# A nanobody at the surface of ribosomal protein L30e

The starting design is a nanobody that lays its CDR3 loop along an exposed strand of the target, archaeal 50S ribosomal protein L30e, while CDR2 rests against a neighbouring helix.

Target: MVDISRALRTAAKTGSVQFGYKETSDAVSDEEAEAVILARNMPDKHREGVLEAADEHRVPIVEFPGTNVELGPALGEPFSVSAAAILDPGESDILEAAKRSA

Starting design: QVQLVESGGGSVQAGGSLRLSCAASGSVDDIFIMGWFRQAPGKEREGVAALLKRFGTTYYANSVKGRFTVSLDNAKNTVYLQMNSLKPEDTALYYCAAITLLLYNLGDENYYNYWGQGTQVTVSA

Modelled complex:
């Protein structure tokens, strides 16, 4: 199984990623996001909002198998991240990596 | 591998109710999402409702919000679709579907990797 954390790090380094619930929701609604990454412990209300926007705009979601304190470092950030938008995957194979079983 | 079996379809007059069931078997612990799709004659298959098994989060197509409710009985690995206030435009073949992958879009059939055979719902005026 391709490591999702490695794929996320590559997207952050070689592409363009935005962090945060509001930034992610806006990127989806503006049709700039190619994918959304959600941490396992994202609050239910915020998760529902992102899911609705992503469905409306046909944006796929990647369920990161860790919490927000693990997703931040996976993206190369020292802070917690509950949601992130991949605007440009760059050299990352994140969507292919996420097609594997949980 | 997962098997999905739908039941509960039938004919009903507009305004009526039906409850569909979808029993999952096999590697059911691998299921991340269970959902319902429908296909009316001459139309593309569309998402109706879905449930994230671990979180209990639900999704509904706008055309069914407030009328349809999806729910899960974990002990039986069975998802239900309660359909109230049925309209003739709800007439369709209804499919149960599942996702066992980390990549998804709740309303997009292309992300669902397991499918039932479908159960017919017919709503007469």
């Amino acid at each position: 199984m391709v490591d999702i954390s490695r794929a996320l790090r590559t997207a952050a380094k070689t592409g363009s990623v935005q962090f945060g619930y509001k930034e992610t929701s806006d990127a989806v609604s503006d049709e700039e996001a190619e994918a959304v990454i959600l941490a396992r412990n994202m609050p239910d209300k915020h998760r529902e909002g992102v899911l609705e926007a992503a469905d409306e705009h046909r944006v796929p979601i990647v369920e990161f198998p860790g919490t927000n304190v693990e997703l931040g470092p996976a993206l190369g950030e020292p802070f917690s991240v509950s949601a992130a938008a991949i605007l440009d995957p760059g050299e990352s194979d994140i969507l292919e990596a996420a097609k594997r079983s949980a | 591998q997962v098997q999905l079996v739908e039941s509960g379809g039938g004919s009903v007059q507009a305004g009526g109710s039906l409850r569909l069931s979808c029993a999952a078997s096999g590697s059911v612990d691998d299921i991340f999402i269970m959902g319902w799709f429908r296909q009316a004659p001459g139309k593309e298959r569309e998402g109706v409702a879905a449930l994230l098994k671990r979180f209990g989060t639900t999704y509904y197509a706008n055309s069914v919000k407030g009328r349809f409710t999806v729910s899960l009985d974990n002990a039986k690995n069975t998802v239900y679709l309660q359909m109230n206030s049925l309209k003739p435009e709800d007439t369709a073949l209804y499919y149960c579907a599942a996702i066992t992958l980390l990549l998804y879009n709740l309303g997009d059939e292309n992300y669902y990797n397991y499918w039932g055979q479908g159960t017919q719902v017919t709503v007469s005026a």

Numbering runs sequentially along each chain, without an antibody scheme. Binder L102 and Y104 form backbone hydrogen bonds with target strand residues E63 and I61. Binder L103 lies against target A98 and K99, while CDR2 meets target R40, R47, L51 and D55.

All structures and binding effects here are computed, not measured, and may be mistaken. Every substitution is in the binder, and each design is compared with the reference, the best design so far.

## The strand edge and its surroundings

Q: What happens with F55I+Y104D+D108E?

A: Predicted affinity falls sharply, and no reliable binding pose emerges. Binder F55 originally touches target R40 and R47, and Y104 covers target L51 and I61 while hydrogen-bonding to E63. Binder D108 has no lasting contact. Placing aspartate beside hydrophobic residues and an acid is a plausible cause, though not an isolated one.

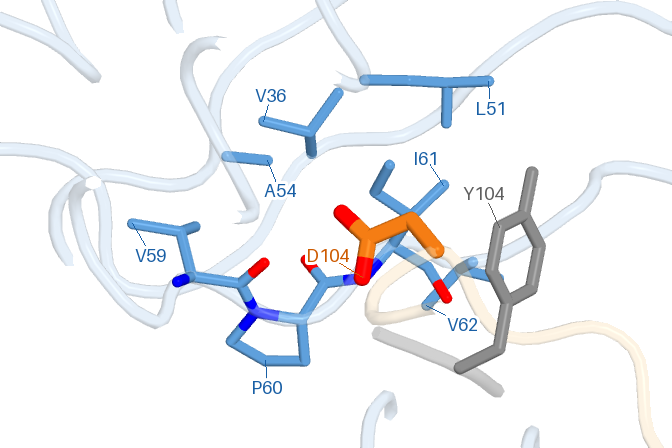
Y104D, overlaid on the earlier pose near target L51 and I61, with the old side chain gray, the new one orange and target residues blue. Each close-up shows one of several predicted models, with close polar atoms joined by dashes; a bond that most other predictions lack is treated as absent in the text.

Q: How does R54H+T100D fare?

A: It ranks lower. Histidine removes a like-charge encounter with target R40 but makes no stable contact of its own. Binder position 100 loses its backbone hydrogen bond to target A102, and binder L102 loses one to target R100. A looser hold on the target's tail may be the cost.

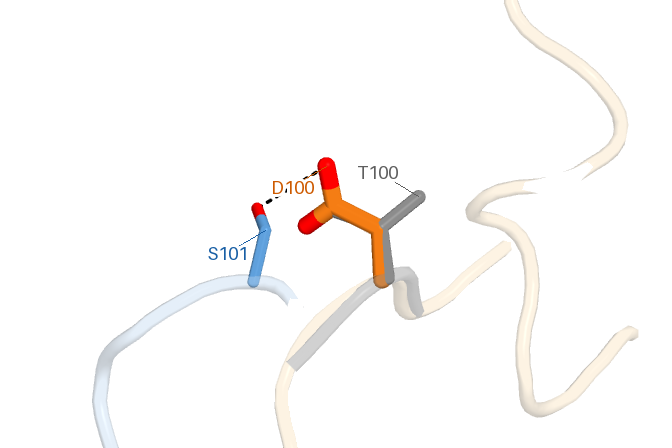
T100D beside target S101.

Q: What does N105Q do alone?

A: Predicted affinity rises. The asparagine hydrogen-bonds to the backbone of target A54 and V59, whereas glutamine bonds to the backbone of target R58 and lies against that residue. Its extra reach may suit this loop. N105Q enters the reference.

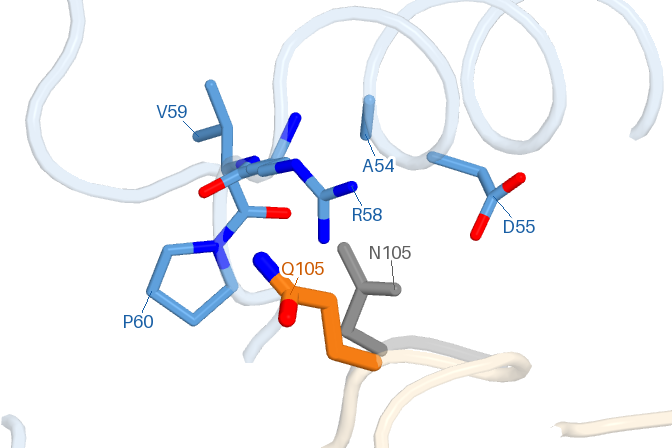
N105Q among target A54, R58 and V59.

Q: What about F55P+L103D?

A: The pair is predicted to be severely damaging, leaving no dependable pose. In the reference, binder F55 contacts target R47, and L103 nestles against target L95, A98 and K99. Burying a charge there is probably costly, and proline may also distort CDR2.

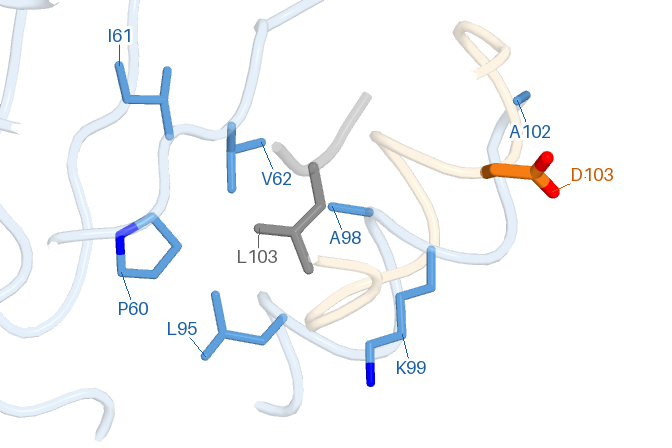
L103D, overlaid on the earlier pose near target L95, A98 and K99.

Q: Where does F32L+R54G+L106A land?

A: It ranks about level, so the reference stays. Leucine preserves the CDR1 contact with target E63. Glycine gives up the contact with target R40 along with its likely repulsion, and binder position 106 only grazes target D55 either way. Binder Y104 loses target L51 without an evident net cost.

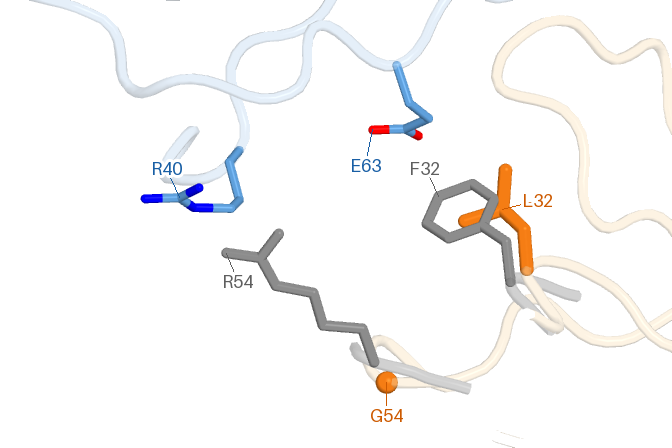
F32L and R54G with target E63 and R40.

## CDR3 between the strand and the C-terminal helix

Q: What follows from L101F+L103A?

A: The pair is predicted to be tolerated, with no gain to carry forward. Phenylalanine keeps the contact with target K99, while alanine only brushes the patch that leucine filled. Binder T57 gains target L51 and binder Y111 loses target P60. Position 103 apparently can shrink, at least in this combination.

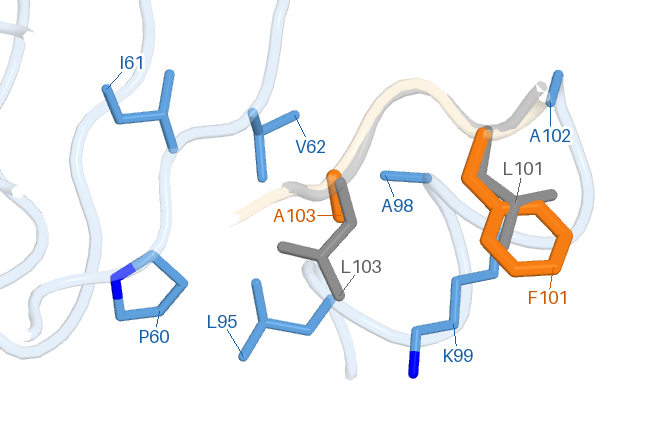
L103A and L101F near target L95, A98 and K99.

Q: How does Y59R+L102R+Y104F compare?

A: Predicted affinity falls, even though binder R59 forms a salt bridge with target D55 and binder R102 forms one with target E63. Position 102 gives up target I4, and phenylalanine lacks the hydroxyl that bonded to target E63. Exposed salt bridges may not repay such losses.

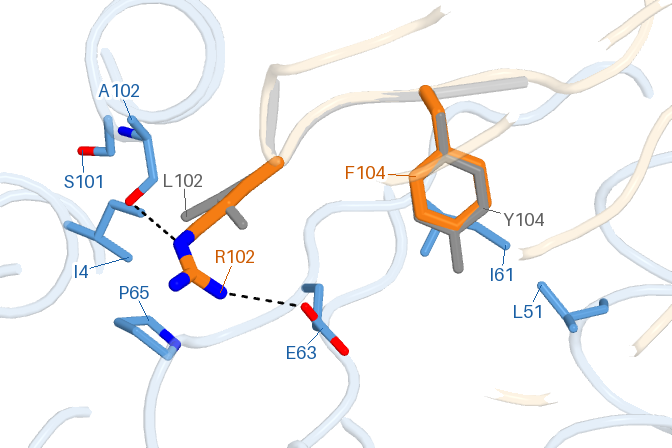
L102R and Y104F near target I4, I61 and E63.

Q: And F32Q+L101M+Y104V?

A: This design ranks lower. Glutamine leaves target E63 for A102, and methionine adds target R100 to the K99 contact. Valine keeps the backbone bond to target I61 but loses target L51 and the side-chain hydrogen bond to E63. New contacts elsewhere seem not to compensate.

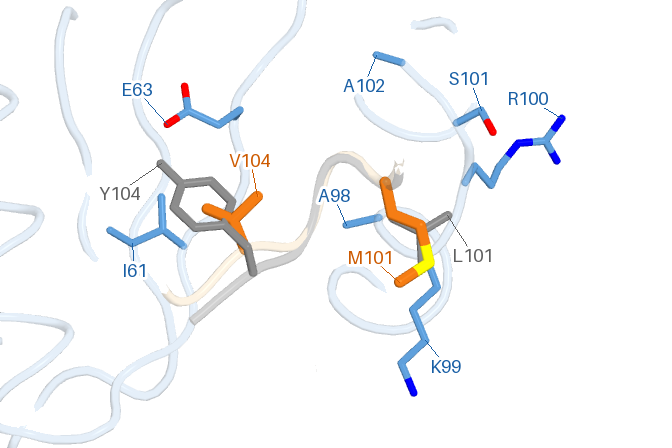
Y104V and L101M near target I61, E63, K99 and R100.

Q: What is the effect of L52I+L101D?

A: The pair is predicted to be advantageous and joins the reference. Isoleucine touches target L51 less than leucine does, while aspartate stays against target K99. An acid may suit the basic K99 and R100 stretch, but no salt bridge appears, and the contacts alone do not explain the gain.

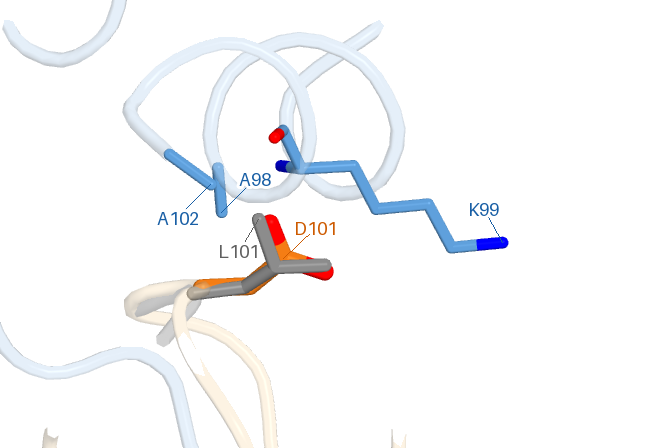
L101D beside target A98 and K99.

Q: What comes of L102F+Y104R+Y111R?

A: Predicted affinity falls steeply, and the binder finds no convincing placement. The substitutions alter both residues that pair with the target strand, plus binder Y111, which rests on target P60. A bulky ring at 102 or a charge over target L51 and I61 could each upset the fit.

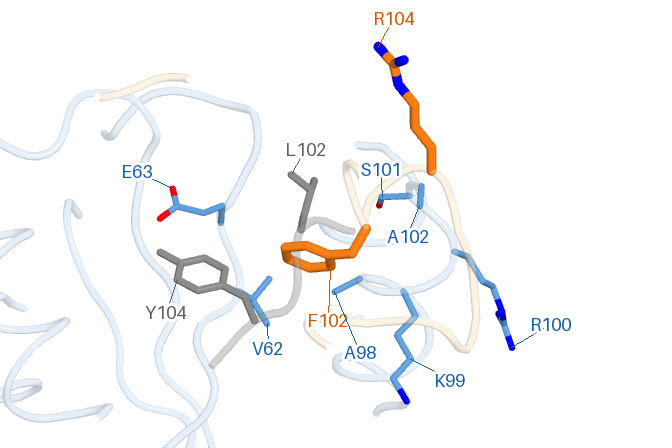
L102F and Y104R, overlaid on the earlier pose near target V62, E63 and A98.

## Around target E63

Q: How does F32K do on its own?

A: It ranks lower. Lysine might be expected to pair with target E63, yet it settles on no target residue. Binder L102 also loses its close fit against E63, suggesting that the phenylalanine helps support this corner.

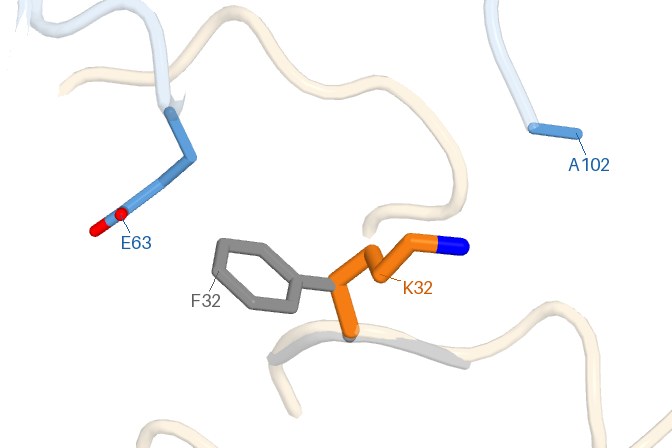
F32K near target E63 and A102.

Q: What does L102I+Y111W bring?

A: It is predicted to be highly damaging. Isoleucine keeps the backbone bond to target E63 and adds target I4. Tryptophan keeps target P60 and reaches K99, which binder D101 no longer touches. Displacement of D101 may matter, but these modest changes do not account for so large a drop.

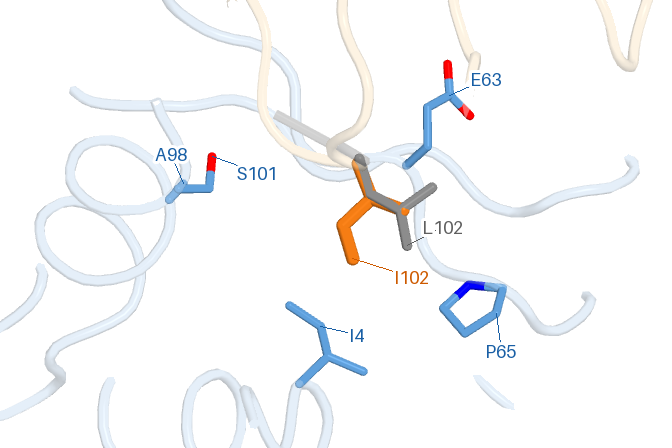
L102I near target I4, E63 and P65.

Q: What about F32Y+T57Q+L102N?

A: Predicted affinity falls a long way. Binder Q57 gains target R47 and a hydrogen bond to the backbone of D44, and binder N102 bonds to target S101. However, positions 32 and 102 both stop nestling against target E63, and binder D101 leaves target K99. Added polar bonds appear a poor exchange for that fit.

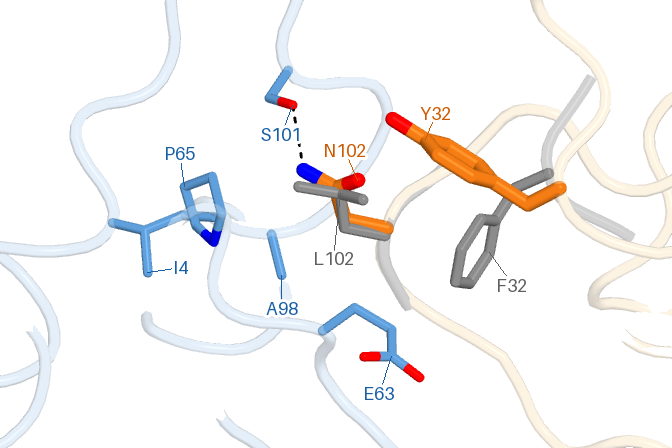
L102N and F32Y near target I4, E63 and S101.

## The helix face and the loop beside it

Q: How does I52L+L103V+Q105V turn out?

A: It ranks higher and becomes the reference. Restoring leucine at 52 recovers the contact with target L51. Binder V103 trades target L95 for V62, and binder V105 keeps target R58 while adding P60. Binder T57 gains target E48, and the backbone of binder L106 bonds to target D55. Valine favors extended backbones, which may help this loop, but the credit cannot be divided.

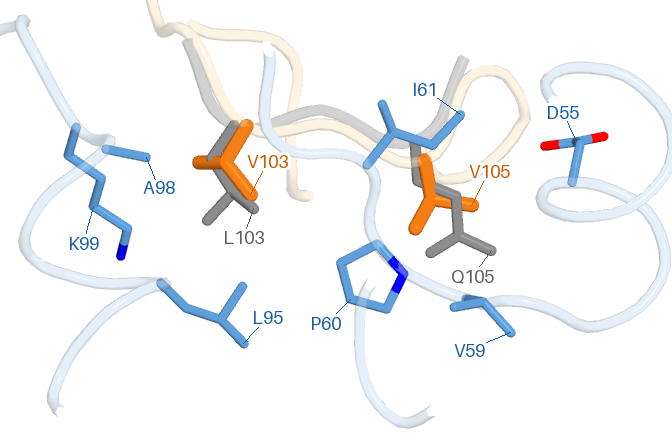
L103V and Q105V near target D55, P60, A98 and K99.

Q: What happens with F55Y+T100V+L106I?

A: Predicted affinity rises, and all three substitutions are kept. Tyrosine contacts target R40 as well as R47, and aromatic rings generally sit well against arginine. Binder position 100 still only skims target R100. Isoleucine gives up target L51 and the backbone bond to D55, resting against D55 instead. No contact clearly explains the gain.

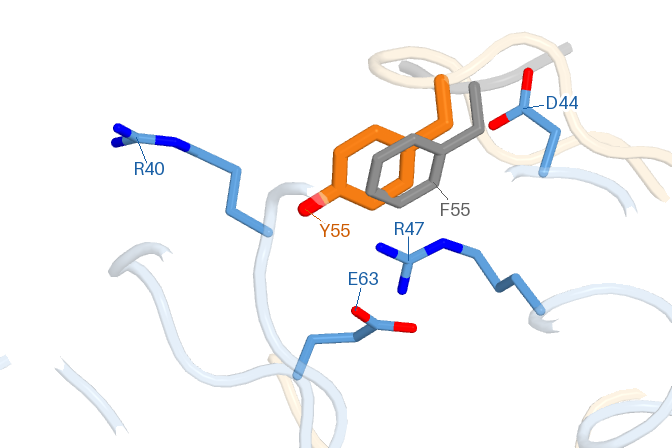
F55Y near target R40 and R47.

Q: What is the result of F32V+T58I+Y59D?

A: The design ranks lower. Valine hardly reaches target E63, and isoleucine loses a faint contact with target E48. Aspartate replaces the tyrosine's hydrogen bond to target D55 with a likely repulsion. A new salt bridge from binder R54 to target E63 does not rescue it.

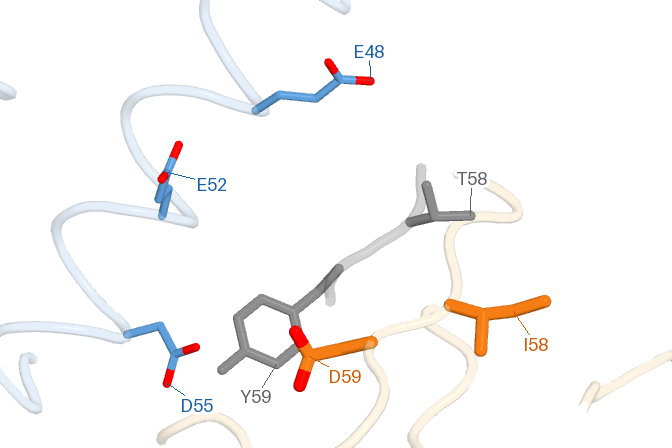
Y59D and T58I near target E48, E52 and D55.

## CDR1 and CDR2 side chains

Q: What does F32L do by itself?

A: Predicted affinity is essentially unchanged, and the reference stands. Leucine holds the contact with target E63. Binder L102 loses some contact there, while binder Y59 and I106 gain target L51. An aromatic ring seems unnecessary at 32 if a sizeable hydrophobic group remains.

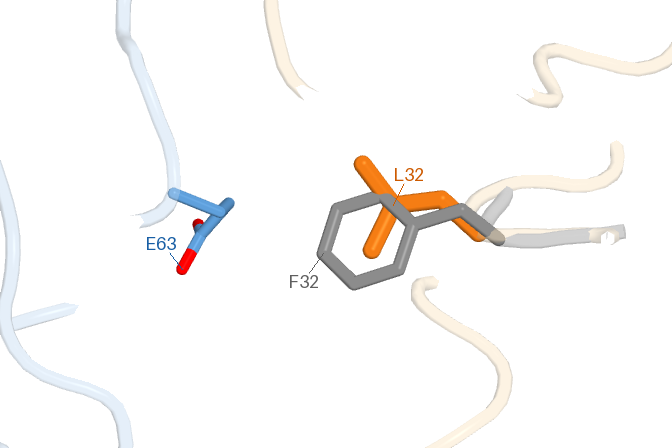
F32L beside target E63.

Q: And Y55F?

A: It ranks about the same and is not adopted. Phenylalanine meets target R40 and R47 just as tyrosine does. The hydroxyl seems dispensable, which suggests the earlier gain owes more to T100V, L106I or both.

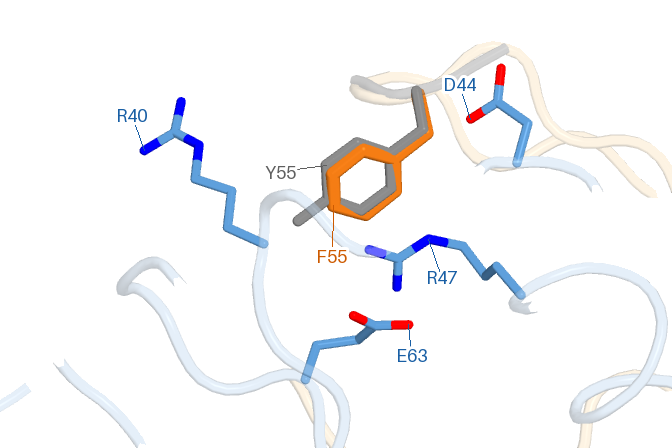
Y55F near target R40 and R47.

## The whole interface

The best design is the one produced by F55Y+T100V+L106I, which also carries L101D, L103V and N105V relative to the start. It ranks far higher than the starting design, with a confidently predicted interface.

Final design: QVQLVESGGGSVQAGGSLRLSCAASGSVDDIFIMGWFRQAPGKEREGVAALLKRYGTTYYANSVKGRFTVSLDNAKNTVYLQMNSLKPEDTALYYCAAIVDLVYVIGDENYYNYWGQGTQVTVSA

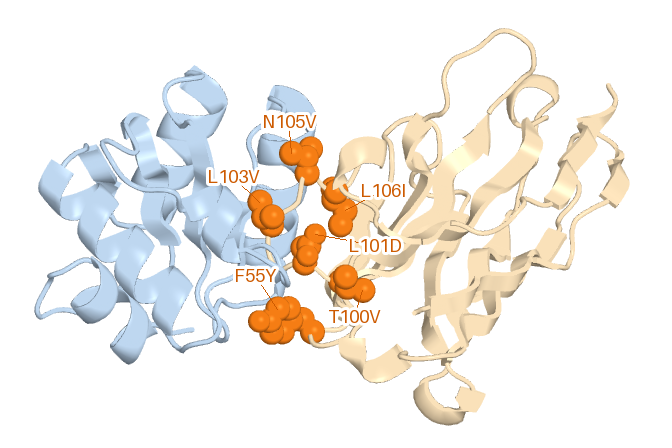
The final complex, with the target pale blue, the binder pale orange and side chains that differ from the start as orange spheres.

Q: What does this target want from a binder?

A: The predictions favor a CDR3 whose backbone pairs with target I61 and E63, with leucine at binder 102 and tyrosine at 104. Every design replacing either ranks lower, though always alongside other substitutions. Around that core, they favor aspartate at binder 101 beside target K99, a compact hydrophobic residue at 103, and valine at 105 against target R58. Binder V100 and I106 are favored together.

Outside CDR3, the predictions favor phenylalanine or leucine at binder 32, an aromatic ring at 55 against the target's arginines, and tyrosine at 59 beside target D55. They disfavor lysine at 32 and, less certainly, charges at 102 to 104, an acid at 59, and trading close hydrophobic fit for extra polar bonds.